The binder covers a mostly helical face of an Hpt domain-containing protein from Desulfovibrionaceae. On this surface, glycines leave the backbone exposed beside hydrophobic side chains, with charged residues around them. The binder is an 80-residue helical miniprotein.

Target sequence: MKMDKIIEIIDGDLAPIIPRFMDNSKRELEAMLQALEAGEYETLSRLGHNTKGAGFGYGFMGMGEIGRTIEQSAKENDEQACRTAADELRHYLECVEVQYQK

Starting binder sequence: MEEEEEEEEVEELAEKIFRILRRFFERLLPNDPDIDPEDVRFRLEQLIDILLEALGEPKNEKIRKEVEEFMGYLEEVLKN

The predicted pose of the binder on its target:
Amino acid sequence: MKMDKIIEIIDGDLAPIIPRFMDNSKRELEAMLQALEAGEYETLSRLGHNTKGAGFGYGFMGMGEIGRTIEQSAKENDEQACRTAADELRHYLECVEVQYQK
Amino acid sequence: MEEEEEEEEVEELAEKIFRILRRFFERLLPNDPDIDPEDVRFRLEQLIDILLEALGEPKNEKIRKEVEEFMGYLEEVLKN
Repeated sequence: MKMDKIIEIIDGDLAPIIPRFMDNSKRELEAMLQALEAGEYETLSRLGHNTKGAGFGYGFMGMGEIGRTIEQSAKENDEQACRTAADELRHYLECVEVQYQK
Repeated sequence: MEEEEEEEEVEELAEKIFRILRRFFERLLPNDPDIDPEDVRFRLEQLIDILLEALGEPKNEKIRKEVEEFMGYLEEVLKN
């Protein structure tokens, strides 16, 4: 089965720092999974908040929306919603392709 | 002569960084309109550090000074 691509249109002037941004985002996901396993929903909400702001600011709009969901679900202590959104973030990070805008 | 070329290069780099910061802010605010101004400042300061490091100017004090003035502008915008 062919997986759908996730394509983000990114400010071309950011190109030199996108690899670092992606590495940071993967580390944030791992921190989220650890917080979820520990039941640390205040930490998870903060991580979701950070992912929301970083996603929207850099132009990774799908990441920003997933971060919003994680932040909100963590405030509600909704374990299943948090886990579903974290899994969605993992898929996003595995599949996203960047196209640079001039 | 050499000093003039360096100042022109610093100004061009500063203008590029300002455009990047402005675009970053313009994407962030509409999607998170209740964002804390200190959060915005923190994110922009980190972005400046990362950009200067990537562009080979990690300790360029002229650019950092100009960016701090721009940050003051953004803080006033966020208060309104």

Every structure and every effect on binding described here is a computational prediction, not an experimental measurement. Each design makes several substitutions in the working design, the best binder so far, and is compared with it. Substituted positions always belong to the binder, and target residues are marked as such.

## Design 1

For the variant with K to N at position 16, F to Y at 24, R to K at 43 and L to T at 51, binding probably deteriorates sharply. No reliable complex emerges, so only the old contacts can guide us. In helix 1, K16 lies against target D13, and F24 against target G57 and Y58. In helix 2, R43 hydrogen-bonds to the backbone of target H49 and N50, and L51 covers target I17. Adding hydroxyls at two hydrophobic contacts may be costly, but no single cause can be isolated. The starting binder remains the working design.

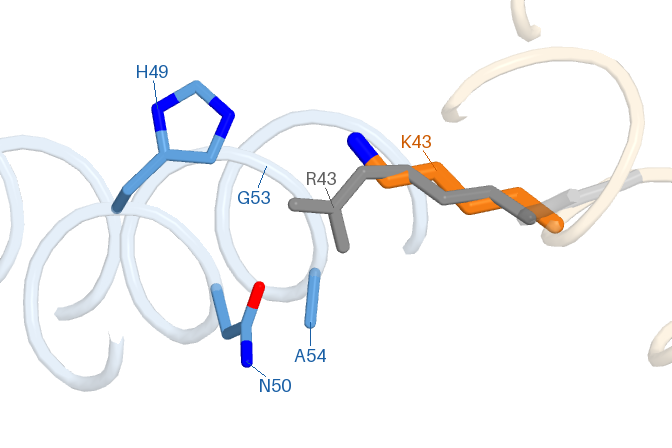
R to K at position 43, overlaid on the earlier pose near target H49, N50, G53 and A54, with the old side chain gray, the new one orange and target residues blue. Here and below, any dashes link polar atoms that lie close in one sampled model; a bond that most other predictions lack is treated as absent in the text.

## Design 2

It seems that K to A at position 16, R to A at 27 and D to S at 39 are together very unfavorable to predicted binding. Again the model cannot place the binder with confidence. R27, in helix 1, normally hydrogen-bonds to the backbone of target G57 and rests against target M61, and alanine is too short for either job. Serine may also alter the hydrogen bond from D39, in helix 2, to target H49. The substitutions are dropped.

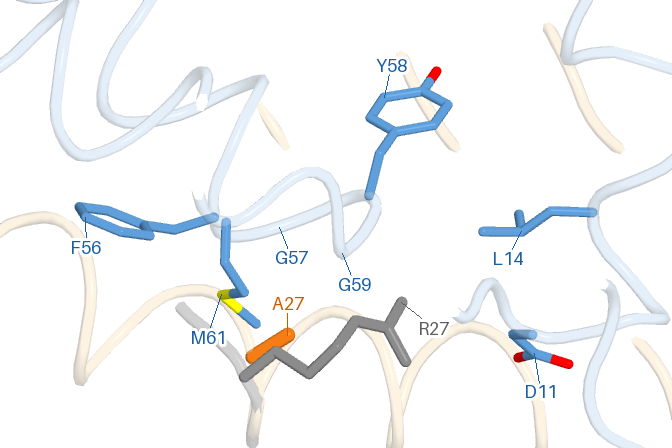
R to A at position 27, overlaid on the earlier pose near target G57, Y58 and M61.

## Design 3

When K to E at position 16, I to K at 20, R to L at 27 and D to I at 39 are applied, contact with the target should weaken greatly. With no dependable pose, the explanation is an inference. E16 would bring a negative charge toward target D13, and K20 would put a charge where isoleucine meets target D13 and L14. Neither L27 nor I39 can form the side-chain hydrogen bond it replaces. The working design is unchanged.

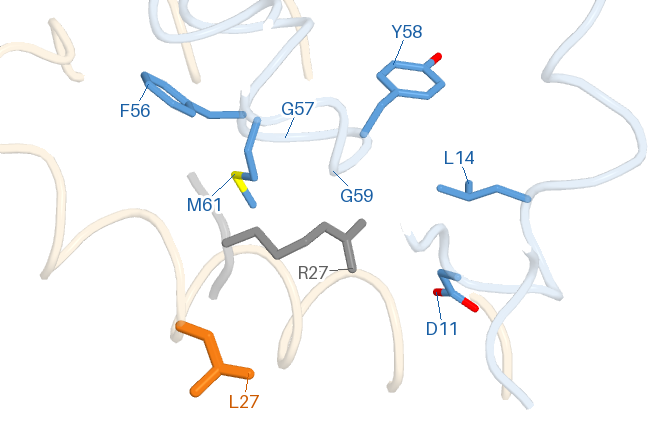
R to L at position 27, overlaid on the earlier pose near target F56, G57 and M61.

## Design 4

With E to D at position 15, R to K at 19, R to H at 43 and I to A at 50, binding probably improves. Positions 15 and 19 make no lasting target contact before or after. H43 gives up arginine's backbone hydrogen bonds but still lies on target N50 and G53, and adds target A54. A compact ring may suit this patch of small residues. A50 keeps isoleucine's contacts with target I17 and R20 using less bulk.

Elsewhere, R27 gains a salt bridge to target D11 and D39 packs against target H49, while K16 leaves target D13 and I20 leaves target L14. The credit belongs to the set, and all four substitutions enter the working design.

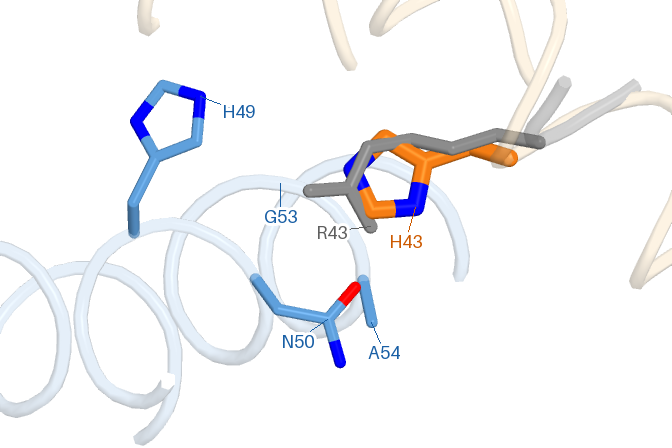
R to H at position 43, with target H49, N50, G53 and A54.

## Design 5

The combination of L to V at position 29, D to E at 34 and D to T at 36 appears favorable to binding in the model. Position 29 is in helix 1 and the others are in the following loop, and none holds a steady target contact in either form. R27 even loses its new salt bridge to target D11. The contacts do not explain the gain, though a subtle change in loop shape is possible. This becomes the working design.

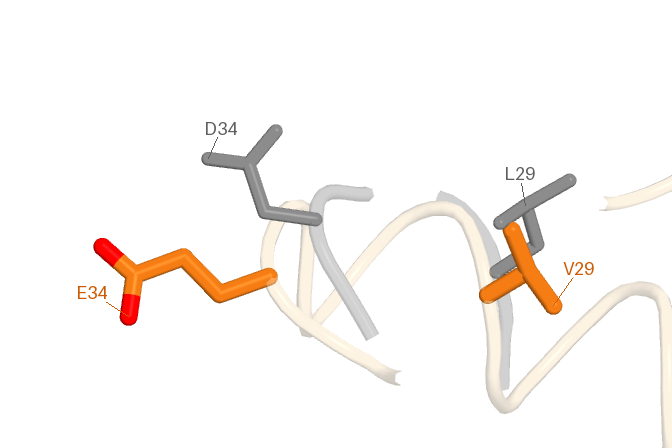
L to V at position 29 and D to E at 34, with no target residue near enough to show.

## Design 6

Once I to L at position 20, R to Q at 23, F to H at 24 and A to Y at 50 are introduced, contact with the target should weaken. Y50 reaches beyond target I17 and R20 to target F21 and Y58, and hydrogen-bonds to target N24. H24 adds a hydrogen bond to the backbone of target G57, and L20 shifts from target D13 to L14. However, Q23 loses the salt bridges to target D11 and D13, and R27 comes off target M61. More contacts need not mean a better fit, since the large tyrosine may disturb the binder's seating. The set is discarded.

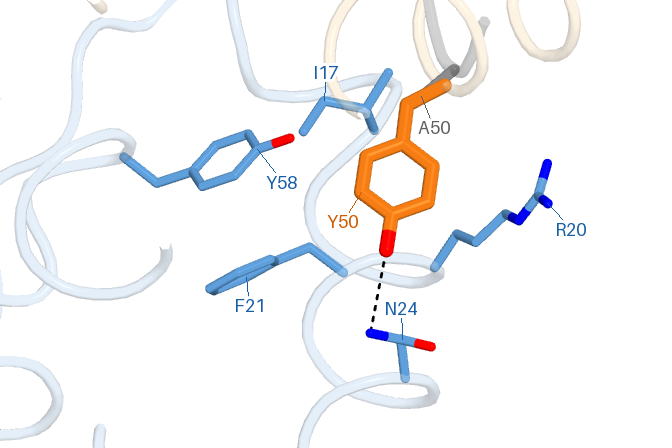
A to Y at position 50, with target I17, R20, F21, N24 and Y58.

## Design 7

For the variant with I to F at position 20, L to M at 28, F to Y at 42 and D to Y at 49, binding probably deteriorates markedly. F20 still meets target D13, and M28 still meets target G53. Y42 settles onto target N50, while Y49 loses a marginal contact with target R20. These small changes explain little. The cost may be indirect, as R27 loses target M61 and E34 approaches the like charge of target E71. Nothing is carried forward.

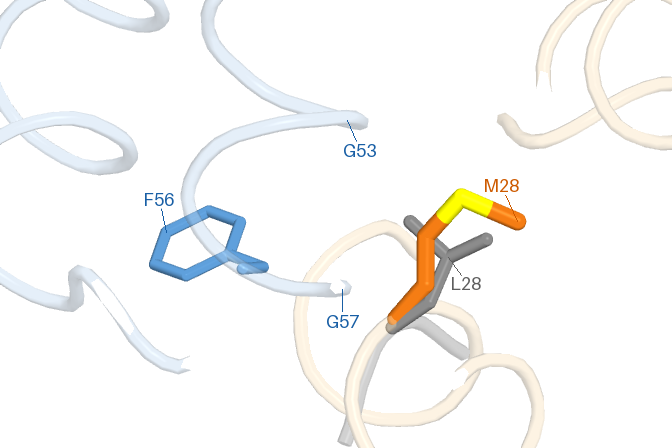
L to M at position 28, with target G53, F56 and G57.

## Design 8

It seems that E to T at position 5, K to L at 16 and Q to K at 46 are inconsequential for predicted binding. Positions 5 and 46 remain without a steady target partner. L16 restores a contact with target D13, and F42 packs against target N50, without evident benefit. Leucine offers little to a charged aspartate, and lysine here appears dispensable in the working design, which stays as it is.

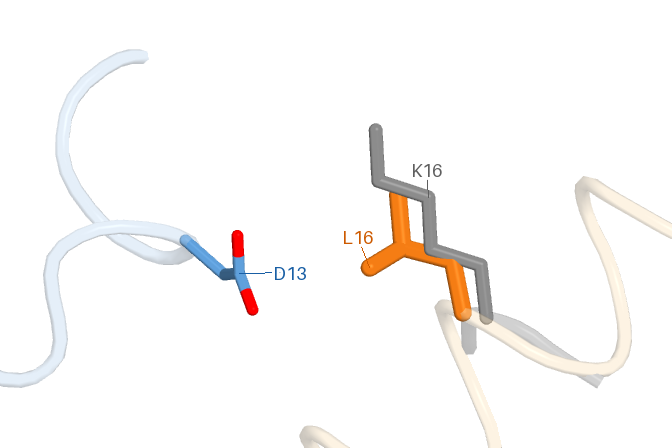
K to L at position 16, with target D13.

## Design 9

When F to Y at position 24, D to W at 32, F to N at 42 and L to W at 47 are applied, contact with the target should weaken severely. The model finds no convincing arrangement. Tryptophan cannot replace the salt bridge from loop residue D32 to target K52. F24 and L47 both rest on target Y58, so enlarging both may crowd it. F42 only grazes target N50, but could help pack the binder itself. The set is not kept.

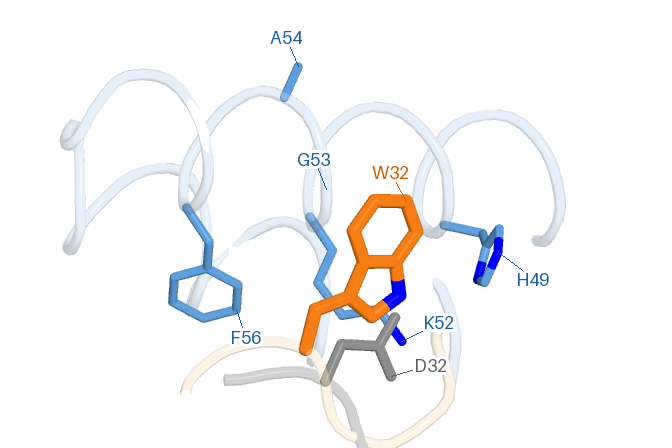
D to W at position 32, overlaid on the earlier pose near target H49, K52 and F56.

## Design 10

With R to M at position 23, L to Y at 47 and A to L at 54, binding probably falls steeply. Y47 extends from target Y58 to target L14 and I17, and L54 presses on target P16 and I17, which alanine only brushes. M23 touches target D11 but forms no salt bridges. R27 moves onto target F56, losing both its hydrogen bond to target G57 and its contact with target M61. Extra bulk on helix 2 may shift the binder, and a new salt bridge from E34 to target K75 does not appear to compensate. The working design stands.

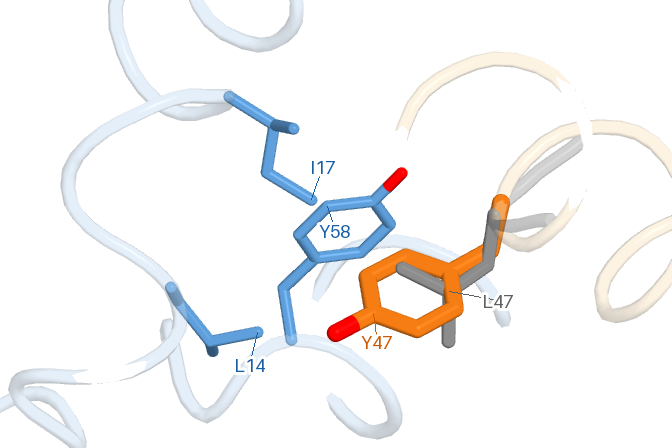
L to Y at position 47, with target L14, I17 and Y58.

## Design 11

Placed in the working design, E to G at position 3, L to I at 13 and N to Q at 80 seem to matter little for modelled binding. The first two lie in helix 1 and the third ends the chain. None engages the target before or after, which fits the outcome. They are not adopted.

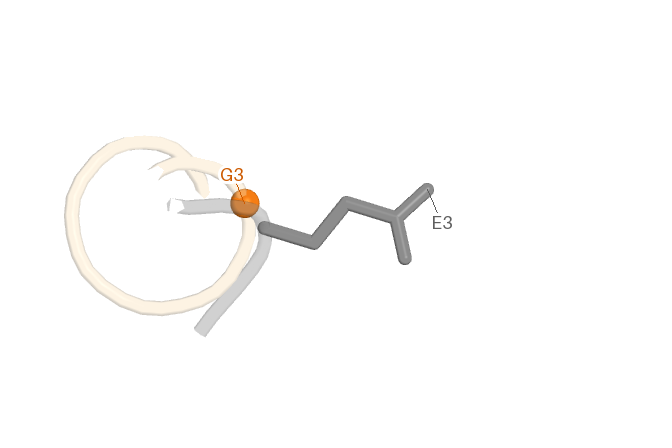
E to G at position 3, with no target residue close enough to draw.

## Design 12

After E to L at position 4, D to E at 15 and E to R at 66, contact with the target should persist essentially unchanged. These positions in helices 1 and 3 have no steady target partners, so even a charge reversal seems tolerated. Restoring E15 also hints that this position contributed little to design 4. The working design is retained.

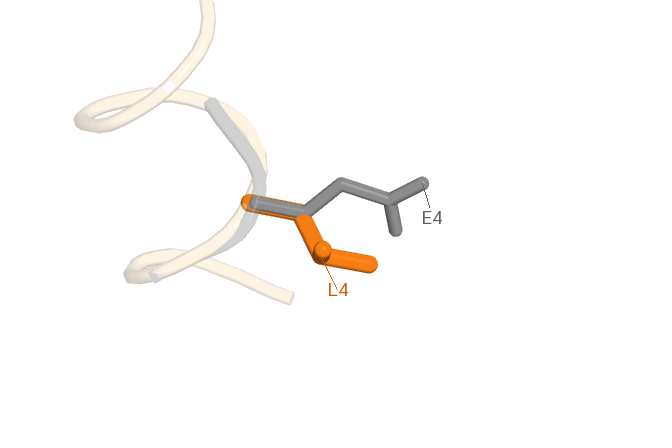
E to L at position 4, with no target residue nearby to display.

## Design 13

For the variant with D to S at position 39, L to M at 47 and E to K at 53, binding probably deteriorates. S39 keeps the hydrogen bond to target H49 but loses the packing. M47 adds target L14 and I17 to its contact with target Y58, while R27 again leaves target M61. The clearest chemical liability is K53, which turns a salt bridge with target R20 into a meeting of positive charges. All three are dropped.

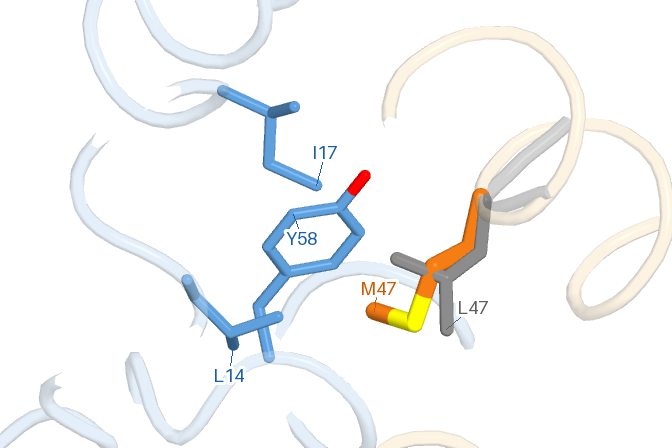
L to M at position 47, with target L14, I17 and Y58.

## Design 14

It seems that R to A at position 27, N to I at 31 and L to H at 51 are strongly unfavorable to modelled binding. No trustworthy pose remains. Alanine again removes the side chain that engages target G57 and M61. N31 normally lies on target F56 and hydrogen-bonds through its backbone to target R68, an arrangement that branched isoleucine could disturb. H51 would bring a polar ring to hydrophobic target I17. The working design does not change.

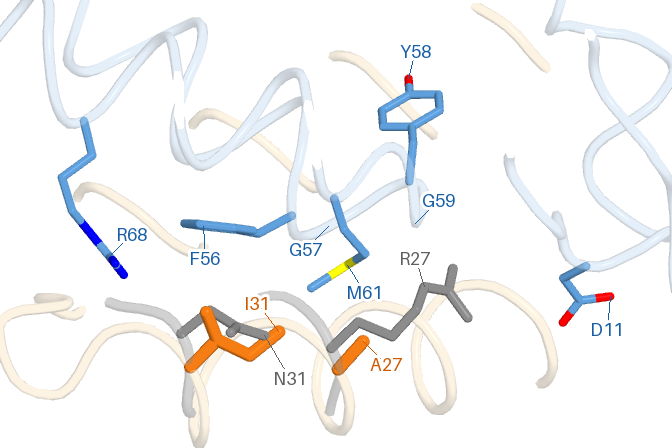
R to A at position 27 and N to I at 31, with target F56, G57, M61 and R68.

## Design 15

When A to S at position 14, R to G at 23 and A to P at 50 are applied, contact with the target should stay about as strong. Position 14 remains off the interface, and compact P50 keeps target I17 and R20. G23 loses both salt bridges, but K19 forms one with target D13, which may compensate. I20 regains target L14 and F42 meets target N50, while D32 loses its packing on target K52. R23 is thus replaceable in this setting, although the set is not adopted.

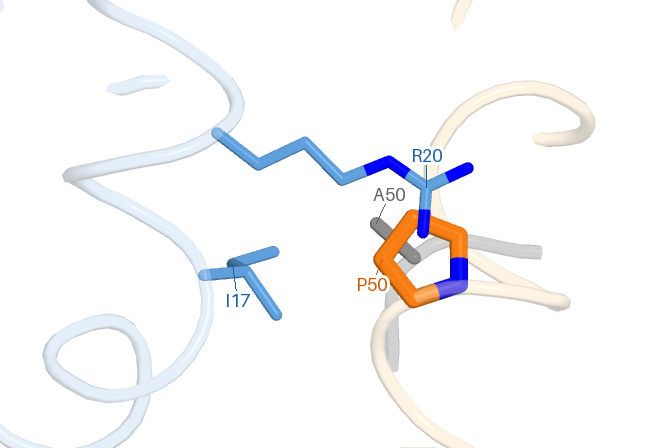
A to P at position 50, with target I17 and R20.

## Design 16

With R to N at position 23, R to Y at 27 and D to Q at 49, binding probably deteriorates substantially. N23 trades two salt bridges for a hydrogen bond to target D11, and Q49 loses a faint contact with target R20. Y27 covers target G57, G59 and M61 but lacks arginine's backbone hydrogen bond. Since design 15 tolerates losing R23, position 27 is the likelier culprit, though removing two positive charges near the target's aspartates may also matter. The set is discarded.

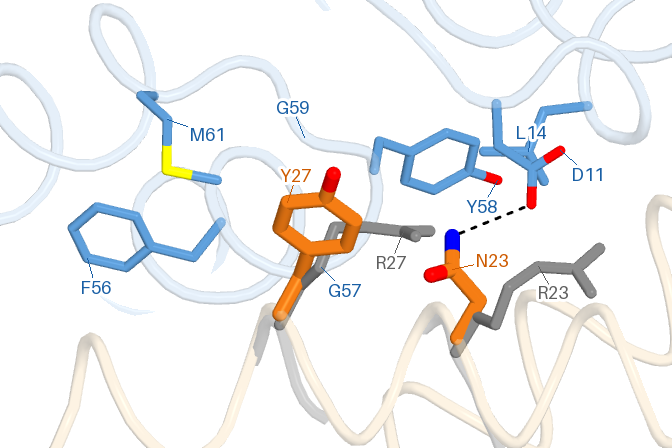
R to Y at position 27 and R to N at 23, with target D11, G57, G59 and M61.

## Design 17

Together, N to L at position 31, D to Y at 39 and L to T at 51 look highly unfavorable to predicted binding. L31 keeps target F56 and R68 and gains target M61, which R27 loses while pairing with target D11. Y39 packs on target H49 and G53 and hydrogen-bonds to their backbone. T51 scarcely reaches target I17, A54 meets target P16, and D32 loses its packing on target K52. The new contacts may come at the expense of better ones, and the substitutions are not kept.

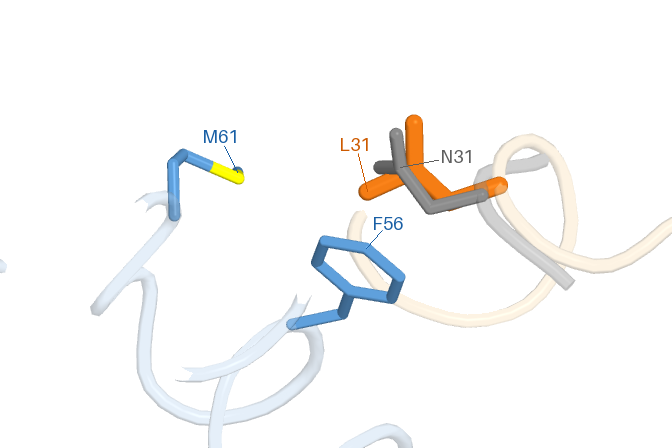
N to L at position 31, with target F56 and M61.

## What the target wants

The best design overall is design 5, which carries the substitutions of designs 4 and 5 and is predicted to bind better than the starting binder, in a confidently modelled complex.

Final binder sequence: MEEEEEEEEVEELADKIFKILRRFFERLVPNDPEITPEDVRFHLEQLIDALLEALGEPKNEKIRKEVEEFMGYLEEVLKN

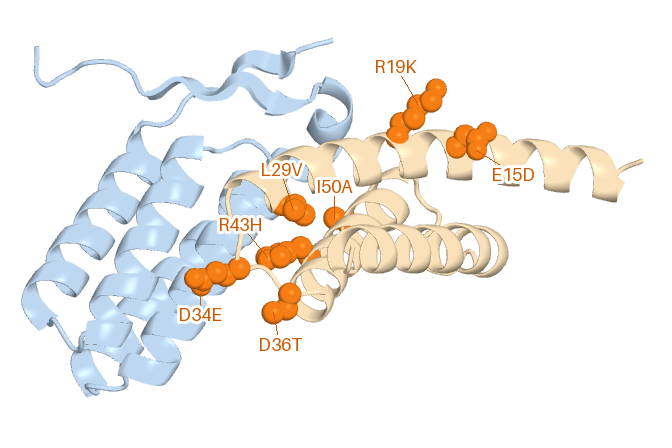
The final complex, with the target pale blue, the binder pale orange and side chains that differ from the start as orange spheres.

Because substitutions come in groups, these preferences are inferences. The predictions most consistently favor arginine at position 27, hydrogen-bonded to target G57 and lying against target M61. Every design that replaces it or pulls it from that methionine fares worse.

They also favor hydrophobic residues of the original size: I20 by target D13, F24 and L47 on target Y58, L28 on target G53 and L51 on target I17. Compact residues suit position 43, where histidine lies over target G53 and A54, and position 50, where alanine or proline meets target I17. Among polar contacts, the models favor N31 by target F56 and R68, D32 with target K52, D39 with target H49 and E53 with target R20. A positive charge near target D13 seems useful, whether from R23 or K19.

The predictions argue against like charges across the interface, polar residues at position 51, and larger side chains at 39, 47 or 50, even when these add contacts.